# A minibinder on an S4 domain

The binder covers a patch of an RNA-binding S4 domain-containing protein from Alphaproteobacteria, made up of one helix, a neighbouring stretch of strand and the loops around them. The patch mixes aromatic and aliphatic side chains with several lysines and arginines. A 94-residue minibinder lies across it using its first helix.

Target sequence: MRLDKWLWHARFFKTRSLATRYIEKSRCRIDGRVVDKAHATVAPGMVLTFALGPKVRVVRVVALGERRGPAPEARSLYEEIEPR

Starting binder: SARARRIYILLEKIEVVTNQMILAKLEMELAIEMWLAAAKPGSGAGEKHGLPPLSPKERRRLIARYKRDYERKKKRLEKRKAALKAELAEAMAQ

This is the structural model for those sequences.
């Protein structure tokens, strides 16, 4: 699934256009590597890093989601990773 | 060390504020683009009556409001970022 679509499904962004432009600013990492292409592939098990919200966040992709559902469904698409 | 931990926390806070500034600008730009697109003939959907429901004067006022709100938020975030950088410089000098 495209990175911009997944971030929108997971409700990190209100609109897909915002997600697309944010990724193009090189503000996201997938498995430790900076990405700047909104169409970068996301799959379950990948680890994303970005600074959305009150701190830098590290999340593991749990599922891709069939749709942009309500907030509880969106929260089920990922899990927060804490420092070891 | 306590010093190293404080420096790490400050760097993280600066990164967060930098992302908040990027997002604020993108949100303002996208909102303006949506209003400009809605003003074009045949570009809208839903309740189409030929032209957008807002007059040119009303559109200008709304766009100016988006820009003013962004500038206010930008100034607030710039002040916070500067304060964090000053704290960082102090911590690094200890």
């Amino acid at each position: 699934m495209r990175l911009d679509k997944w971030l929108w499904h997971a409700r990190f962004f209100k609109t897909r256009s915002l997600a697309t432009r944010y990724i193009e600013k090189s503000r996201c990492r997938i498995d430790g590597r900076v990405v700047d292409k909104a169409h970068a592939t996301v799959a379950p098990g990948m680890v994303l890093t970005f600074a959305l919200g009150p701190k830098v966040r590290v999340v593991r992709v749990v599922a891709l989601g069939e749709r942009r559902g309500p907030a509880p469904e969106a929260r089920s698409l990922y899990e927060e990773i804490e420092p070891r | 060390s306590a010093r190293a931990r404080r420096i790490y926390i400050l760097l993280e806070k600066i990164e967060v504020v930098t992302n908040q500034m990027i997002l604020a600008k993108l949100e303002m730009e996208l909102a303006i683009e949506m209003w400009l697109a809605a003003a074009k003939p045949g570009s809208g959907a839903g309740e189409k009556h030929g032209l957008p429901p807002l007059s040119p004067k009303e559109r200008r006022r709304l766009i100016a409001r988006y820009k003013r709100d962004y500038e206010r938020k930008k100034k607030r975030l710039e002040k916070r970022k500067a304060a964090l950088k000053a704290e960082l410089a102090e911590a690094m000098a200890q």

All structures and effects described here come from computation, and none has been confirmed by experiment. Each mutant is compared with the baseline, meaning the best design up to that point. Edits are always to the binder, and lie in its first helix unless noted.

## The strand and the Arg27 loop

Q: What happens with Glu15Asp, which shortens an acidic side chain?

A: Predicted affinity decreases sharply. In the starting design, Glu15 forms a salt bridge with target Arg27 and rests against target Val56, whereas the mutant cannot be placed reliably. Aspartate keeps the charge, so its shorter reach or weaker preference for helices may be responsible.

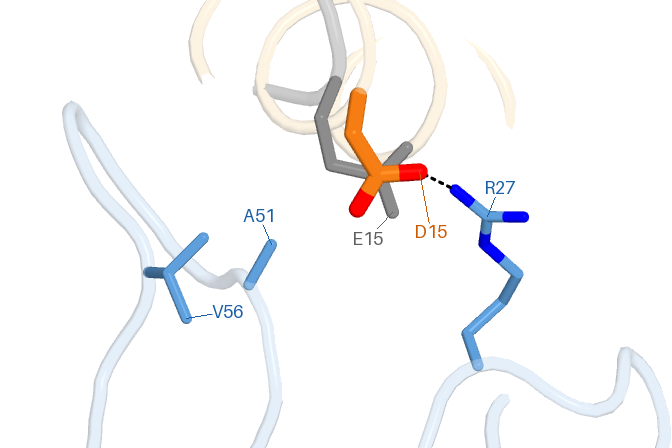
Glu15Asp near target Arg27, Ala51 and Val56, with the old side chain gray, the new one orange and target residues blue, as in all the close-ups. The close-ups each come from a single predicted structure, whose polar contacts are dashed; the text goes by what most predictions agree on, which may be fewer bonds.

Q: How does Asn19Arg fare?

A: It is a much poorer predicted binder. Asn19 hydrogen-bonds to target Tyr22 and Arg27 while fitting against Tyr22 and Ala51. With arginine, no dependable binding arrangement emerges. It is probably too long for this spot, and it brings a positive charge close to Arg27.

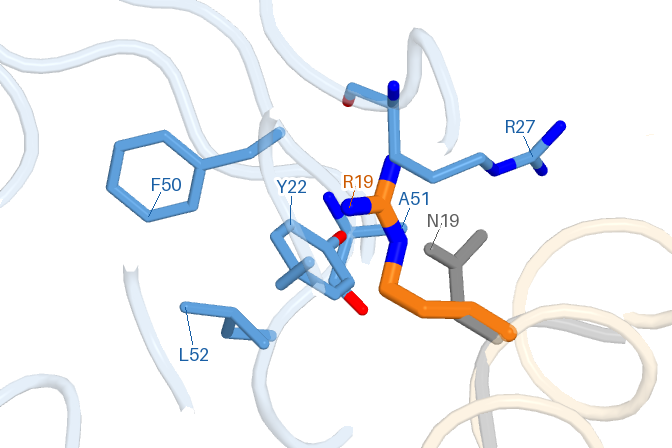
Asn19Arg, overlaid on the baseline pose, with target Tyr22, Arg27 and Ala51.

Q: And Glu12Tyr, which trades an acid for an aromatic ring?

A: This mutant comes out behind in the prediction. Glu12 touches target Val56 and hydrogen-bonds to its backbone, an interaction the bulkier tyrosine may be unable to copy. The mutant's position on the target is uncertain, and the starting design remains the baseline.

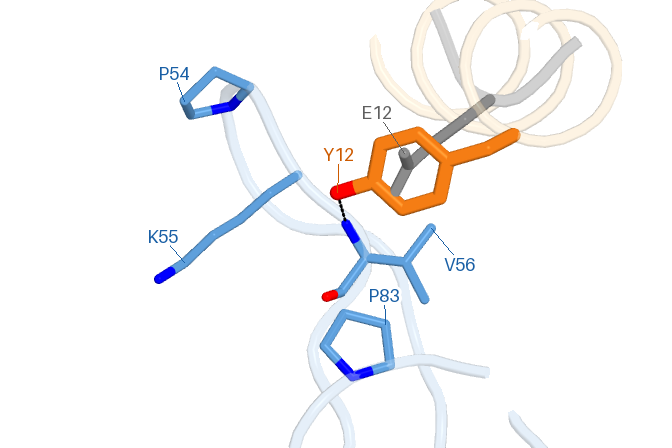
Glu12Tyr beside target Pro54, Lys55 and Val56.

## Along the target helix

Q: What does Leu30Glu, an acid in place of a hydrophobic residue, do?

A: Computed binding goes up, and this mutant becomes the baseline. Leu30 lies against target Ser17, Leu18 and Arg21. Glu30 keeps the Leu18 contact, and also touches and hydrogen-bonds to target Thr15, so a flexible polar side chain seems to suit this edge.

Other contacts shift too. Binder Gln20 gains a hydrogen bond to the backbone of target Gly53, while binder Glu12 loses its bond to Val56, and binder Glu15 and Ile22 lose their hold on Arg27. The gain therefore cannot be assigned to one bond.

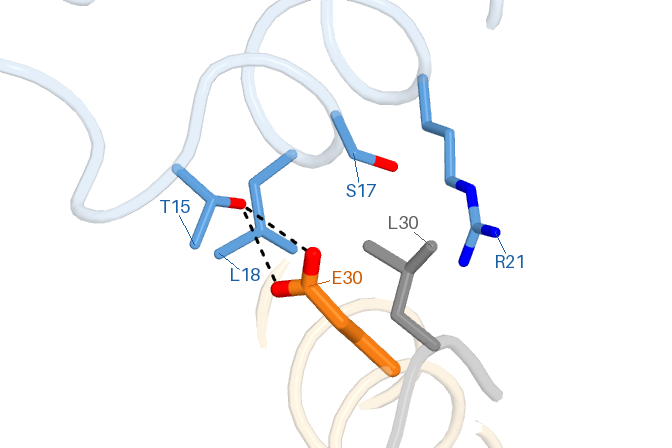
Leu30Glu with target Thr15, Ser17, Leu18 and Arg21.

Q: With Glu30 in place, what comes of Asn19Ser?

A: The mutant is a better predicted binder, and Ser19 is carried forward. In the baseline, Asn19 still touches target Tyr22 and Ala51 but has lost its hydrogen bonds. Serine keeps both contacts and restores the bonds to target Tyr22 and Arg27, suggesting that a small hydroxyl side chain fits this space more easily.

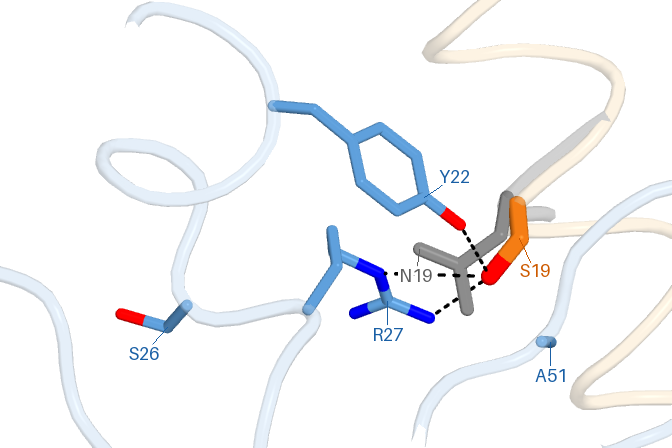
Asn19Ser among target Tyr22, Arg27 and Ala51.

Q: What is the effect of Ile22Pro?

A: Computed binding goes down steeply. Binder Ile22 nestles against target Tyr22, Lys25 and Arg27, and the mutant has no well-defined placement. Proline lacks the backbone hydrogen that a helix needs, so it probably distorts the binding helix as well as removing hydrophobic surface.

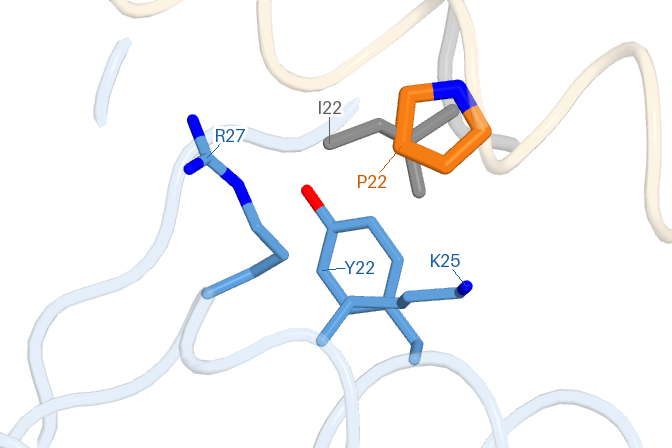
Ile22Pro, overlaid on the baseline pose, facing target Tyr22, Lys25 and Arg27.

Q: How do Ser19Arg, Glu27Tyr and Glu30His behave together?

A: They come out far behind in the prediction. The edits replace Ser19's hydrogen bonds, binder Glu27's contact with target Leu18 and Glu30's bond to target Thr15, and no trustworthy complex results. Arginine at 19 has already fared badly alone, so little can be concluded about the other two edits.

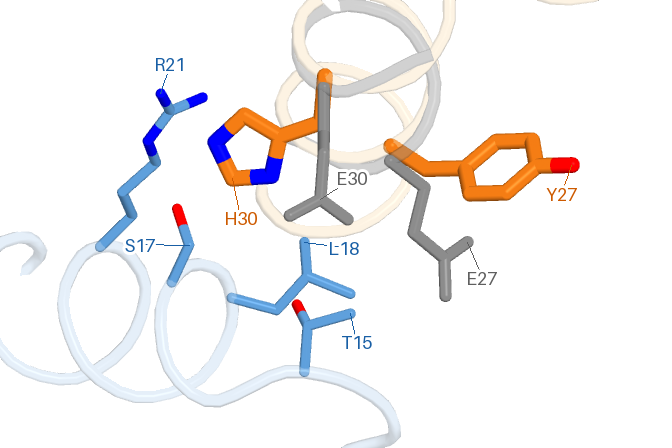
Glu30His and Glu27Tyr, overlaid on the baseline pose, near target Thr15, Leu18 and Arg21.

Q: What about Glu30Met?

A: Predicted affinity is essentially unchanged, and the baseline keeps Glu30. Methionine gives up the bond to target Thr15 and lies against Ser17, Leu18 and Arg21, as leucine did, while binder Leu23 loses contact with target Phe13. The Thr15 bond thus appears dispensable here. Glutamate and methionine are both flexible and lack leucine's forked hydrophobic tip, which may matter more than charge.

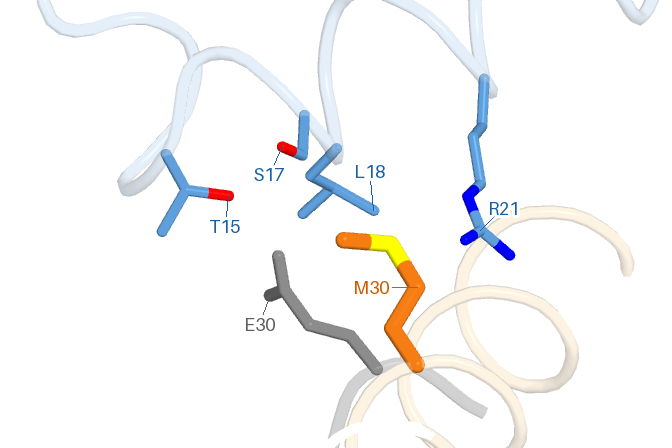
Glu30Met with target Thr15, Ser17, Leu18 and Arg21.

Q: Where does combining Glu15Asp, Ile22Met and Leu26Trp lead?

A: The result is a far poorer predicted binder. In this baseline Glu15 again pairs with target Arg27, Ile22 touches target Tyr22, Lys25 and Arg27, and Leu26 sits against target Arg21 and Tyr22. The mutant's contacts cannot be determined. Tryptophan may crowd the target helix, but Glu15Asp could explain the drop by itself.

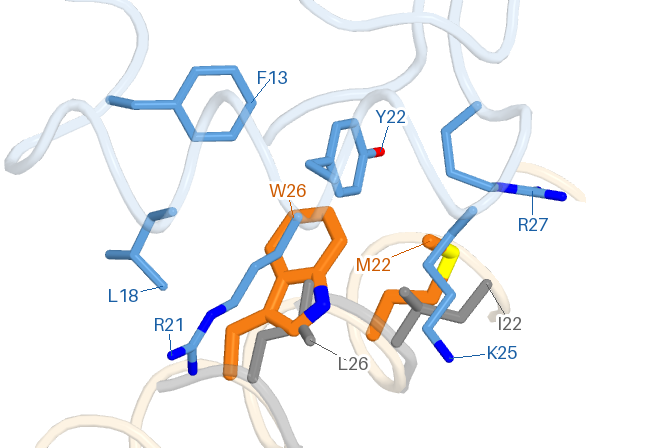
Leu26Trp and Ile22Met, overlaid on the baseline pose, opposite target Arg21, Tyr22, Lys25 and Arg27.

## The hydrophobic centre and its margins

Q: What follows from Leu23Met together with Glu71Lys and Glu87Gln, both in the third helix?

A: Predicted affinity increases, and all three edits enter the baseline. Leu23 touches only target Phe13, whereas Met23 reaches Phe13, Tyr22 and Leu52. A longer, pliable hydrophobic side chain plausibly fills this nonpolar cluster better. Positions 71 and 87 make no lasting contact with the target before or after, which points toward methionine, although no mutant separates the three edits.

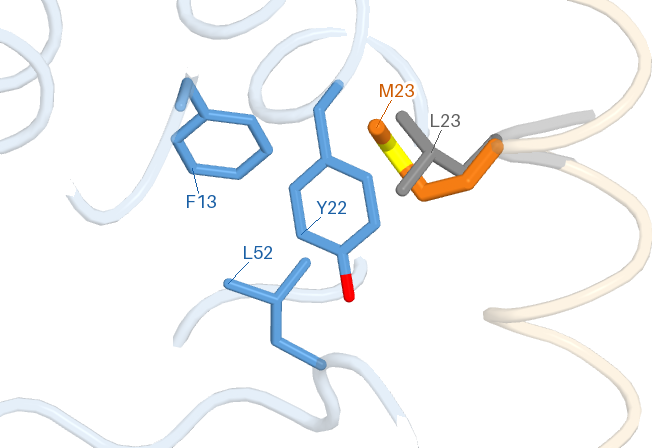
Leu23Met against target Phe13, Tyr22 and Leu52.

Q: How does the new baseline respond to Ser19Leu, Leu26Lys and Glu30His?

A: Computed binding goes down by a wide margin. Ser19 now hydrogen-bonds to target Tyr22 and the backbone of Ala51, which leucine's side chain cannot do. Lys26 would put a positive charge where leucine meets target Arg21, and His30 replaces the partner of target Thr15. With no reliable structure of the complex, any of the three could be responsible.

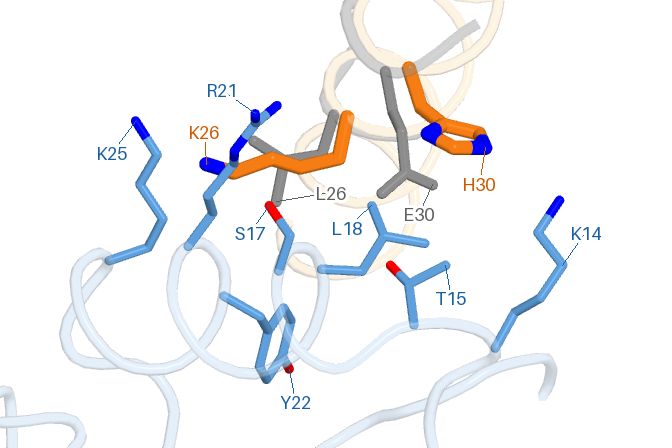
Glu30His and Leu26Lys, overlaid on the baseline pose, near target Thr15, Leu18, Arg21 and Tyr22.

Q: What happens when Glu29Asp shortens another acid?

A: The mutant comes out about level in the prediction, and Glu29 stays. Either side chain only grazes target Arg21, so length probably matters little here, unlike at position 15, where glutamate makes a salt bridge.

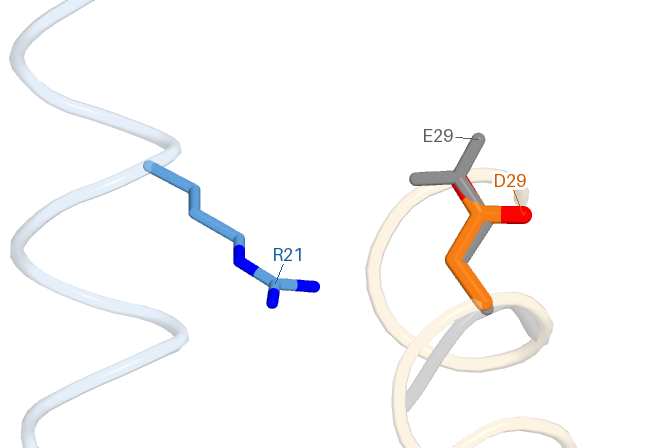
Glu29Asp near target Arg21.

Q: What do Glu15Asp, Val16Asn and Glu30Lys do as a set?

A: Predicted affinity decreases greatly, and the binder's placement becomes unclear. The edits shorten the partner of target Arg27, make Val16 polar where it meets target Pro54 and Lys55, and reverse the charge beside target Thr15. Because Glu15Asp is again present, the separate effects of the other two remain unknown.

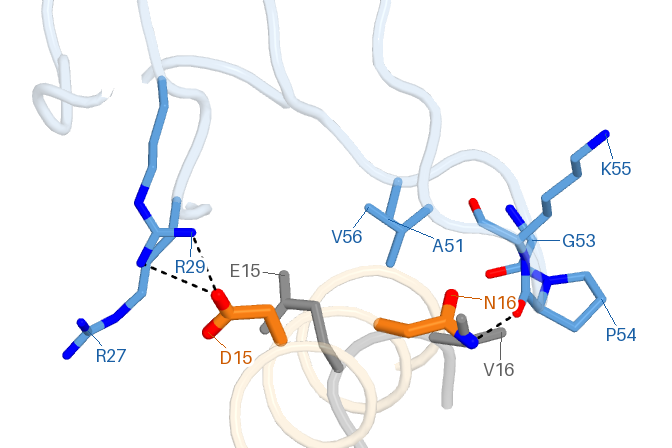
Val16Asn and Glu15Asp near target Arg27, Pro54, Lys55 and Val56.

## Around target Tyr22 and Ala51

Q: How does a mutant carrying Ala4Glu, Ser19Asn and Glu30Met compare?

A: It falls far behind in the prediction. Position 4 has no persistent target contact either way. Asn19 keeps the hydrogen bond to target Tyr22 but lacks serine's bond to the Ala51 backbone. Met30 exchanges target Thr15 for Ser17 and Arg21. Binder Met23 and Leu26 gain contact with target Leu18, while Gln20 loses its bond to target Gly53.

Losing two bonds to the target backbone may outweigh the added packing. Earlier single edits make Asn19 a likelier cause than Met30, but they were tested on different baselines.

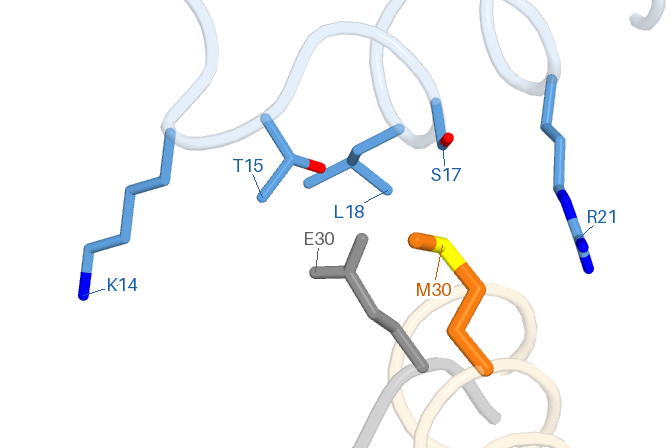
Glu30Met with target Thr15, Ser17, Leu18 and Arg21.

Q: What does Ser19Ile do on its own?

A: It makes a much poorer predicted binder, with no convincing fit to the target. Isoleucine removes the hydroxyl that bonds to target Tyr22 and the Ala51 backbone, and adds branched bulk. This suggests that the space calls for something small and polar.

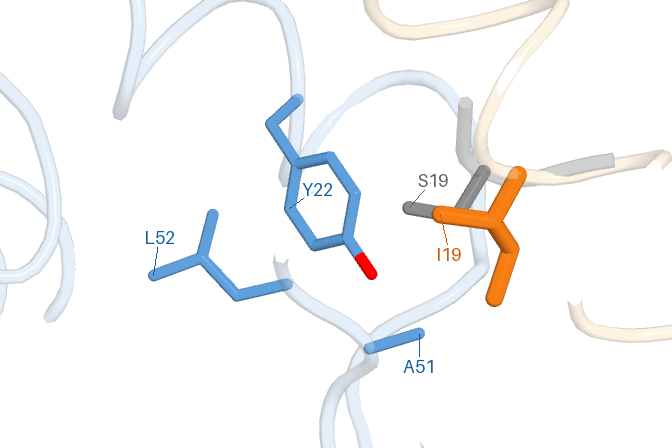
Ser19Ile, overlaid on the baseline pose, beside target Tyr22, Ala51 and Leu52.

Q: What comes of Thr18Tyr, Ser19Met and Glu33Gln?

A: Computed binding goes down heavily, and the baseline stands. Binder Thr18 only brushes target Arg27, Ser19 supplies two hydrogen bonds, and Glu33 forms a salt bridge with target Arg21. The mutant's arrangement is unresolved. Methionine at 19 fits the pattern of larger residues faring badly, although the added ring or lost charge could contribute.

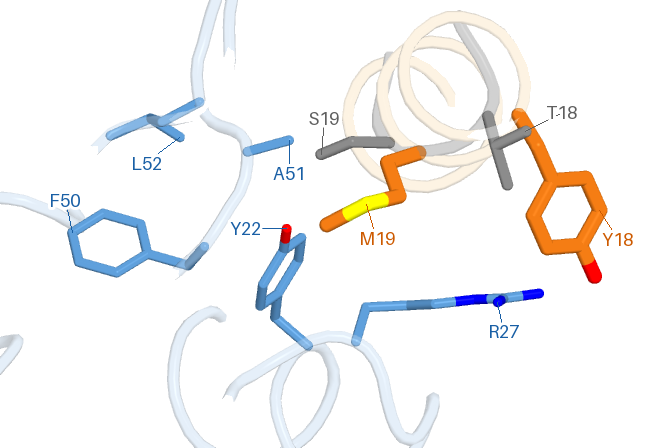
Ser19Met and Thr18Tyr, overlaid on the baseline pose, near target Tyr22, Arg27 and Ala51.

## What this surface asks of a binder

The best design overall carries Asn19Ser, Leu23Met, Leu30Glu, Glu71Lys and Glu87Gln. It is a far better predicted binder than the starting design, and its interface is modelled with confidence.

Final binder: SARARRIYILLEKIEVVTSQMIMAKLEMEEAIEMWLAAAKPGSGAGEKHGLPPLSPKERRRLIARYKRDYKRKKKRLEKRKAALKAQLAEAMAQ

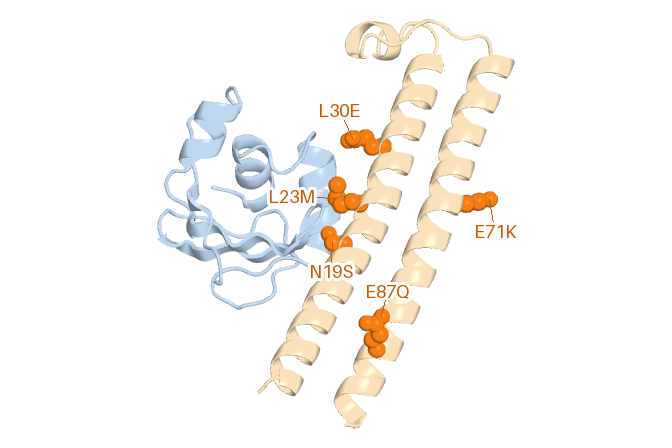
The final complex, with the target pale blue, the binder pale orange and side chains that differ from the start shown as orange spheres.

The predictions favor an unbroken helix with a hydrophobic middle. Binder Met23 reaches target Phe13, Tyr22 and Leu52, flanked by Ile22 and Leu26 along the target helix, while Val16 covers target Pro54 and Lys55. Position 19 does best with serine, small enough to sit by target Tyr22 and the Ala51 backbone and bond to both. Next door, Gln20 bonds to the backbone of target Gly53.

Toward the ends, the favored design uses glutamates. Glu15 pairs with target Arg27 and Glu33 with target Arg21, while Glu12 touches Val56 and Glu27 touches Leu18. Position 30 takes glutamate, with methionine comparable on one baseline, and the peripheral position 29 accepts either acid.

The single edits argue against aspartate at 15, tyrosine at 12, proline at 22, and large or hydrophobic side chains at 19. Positive charge at 26 or 30 looks unpromising on this basic surface, but appears only alongside other suspect edits, so that caution is less certain.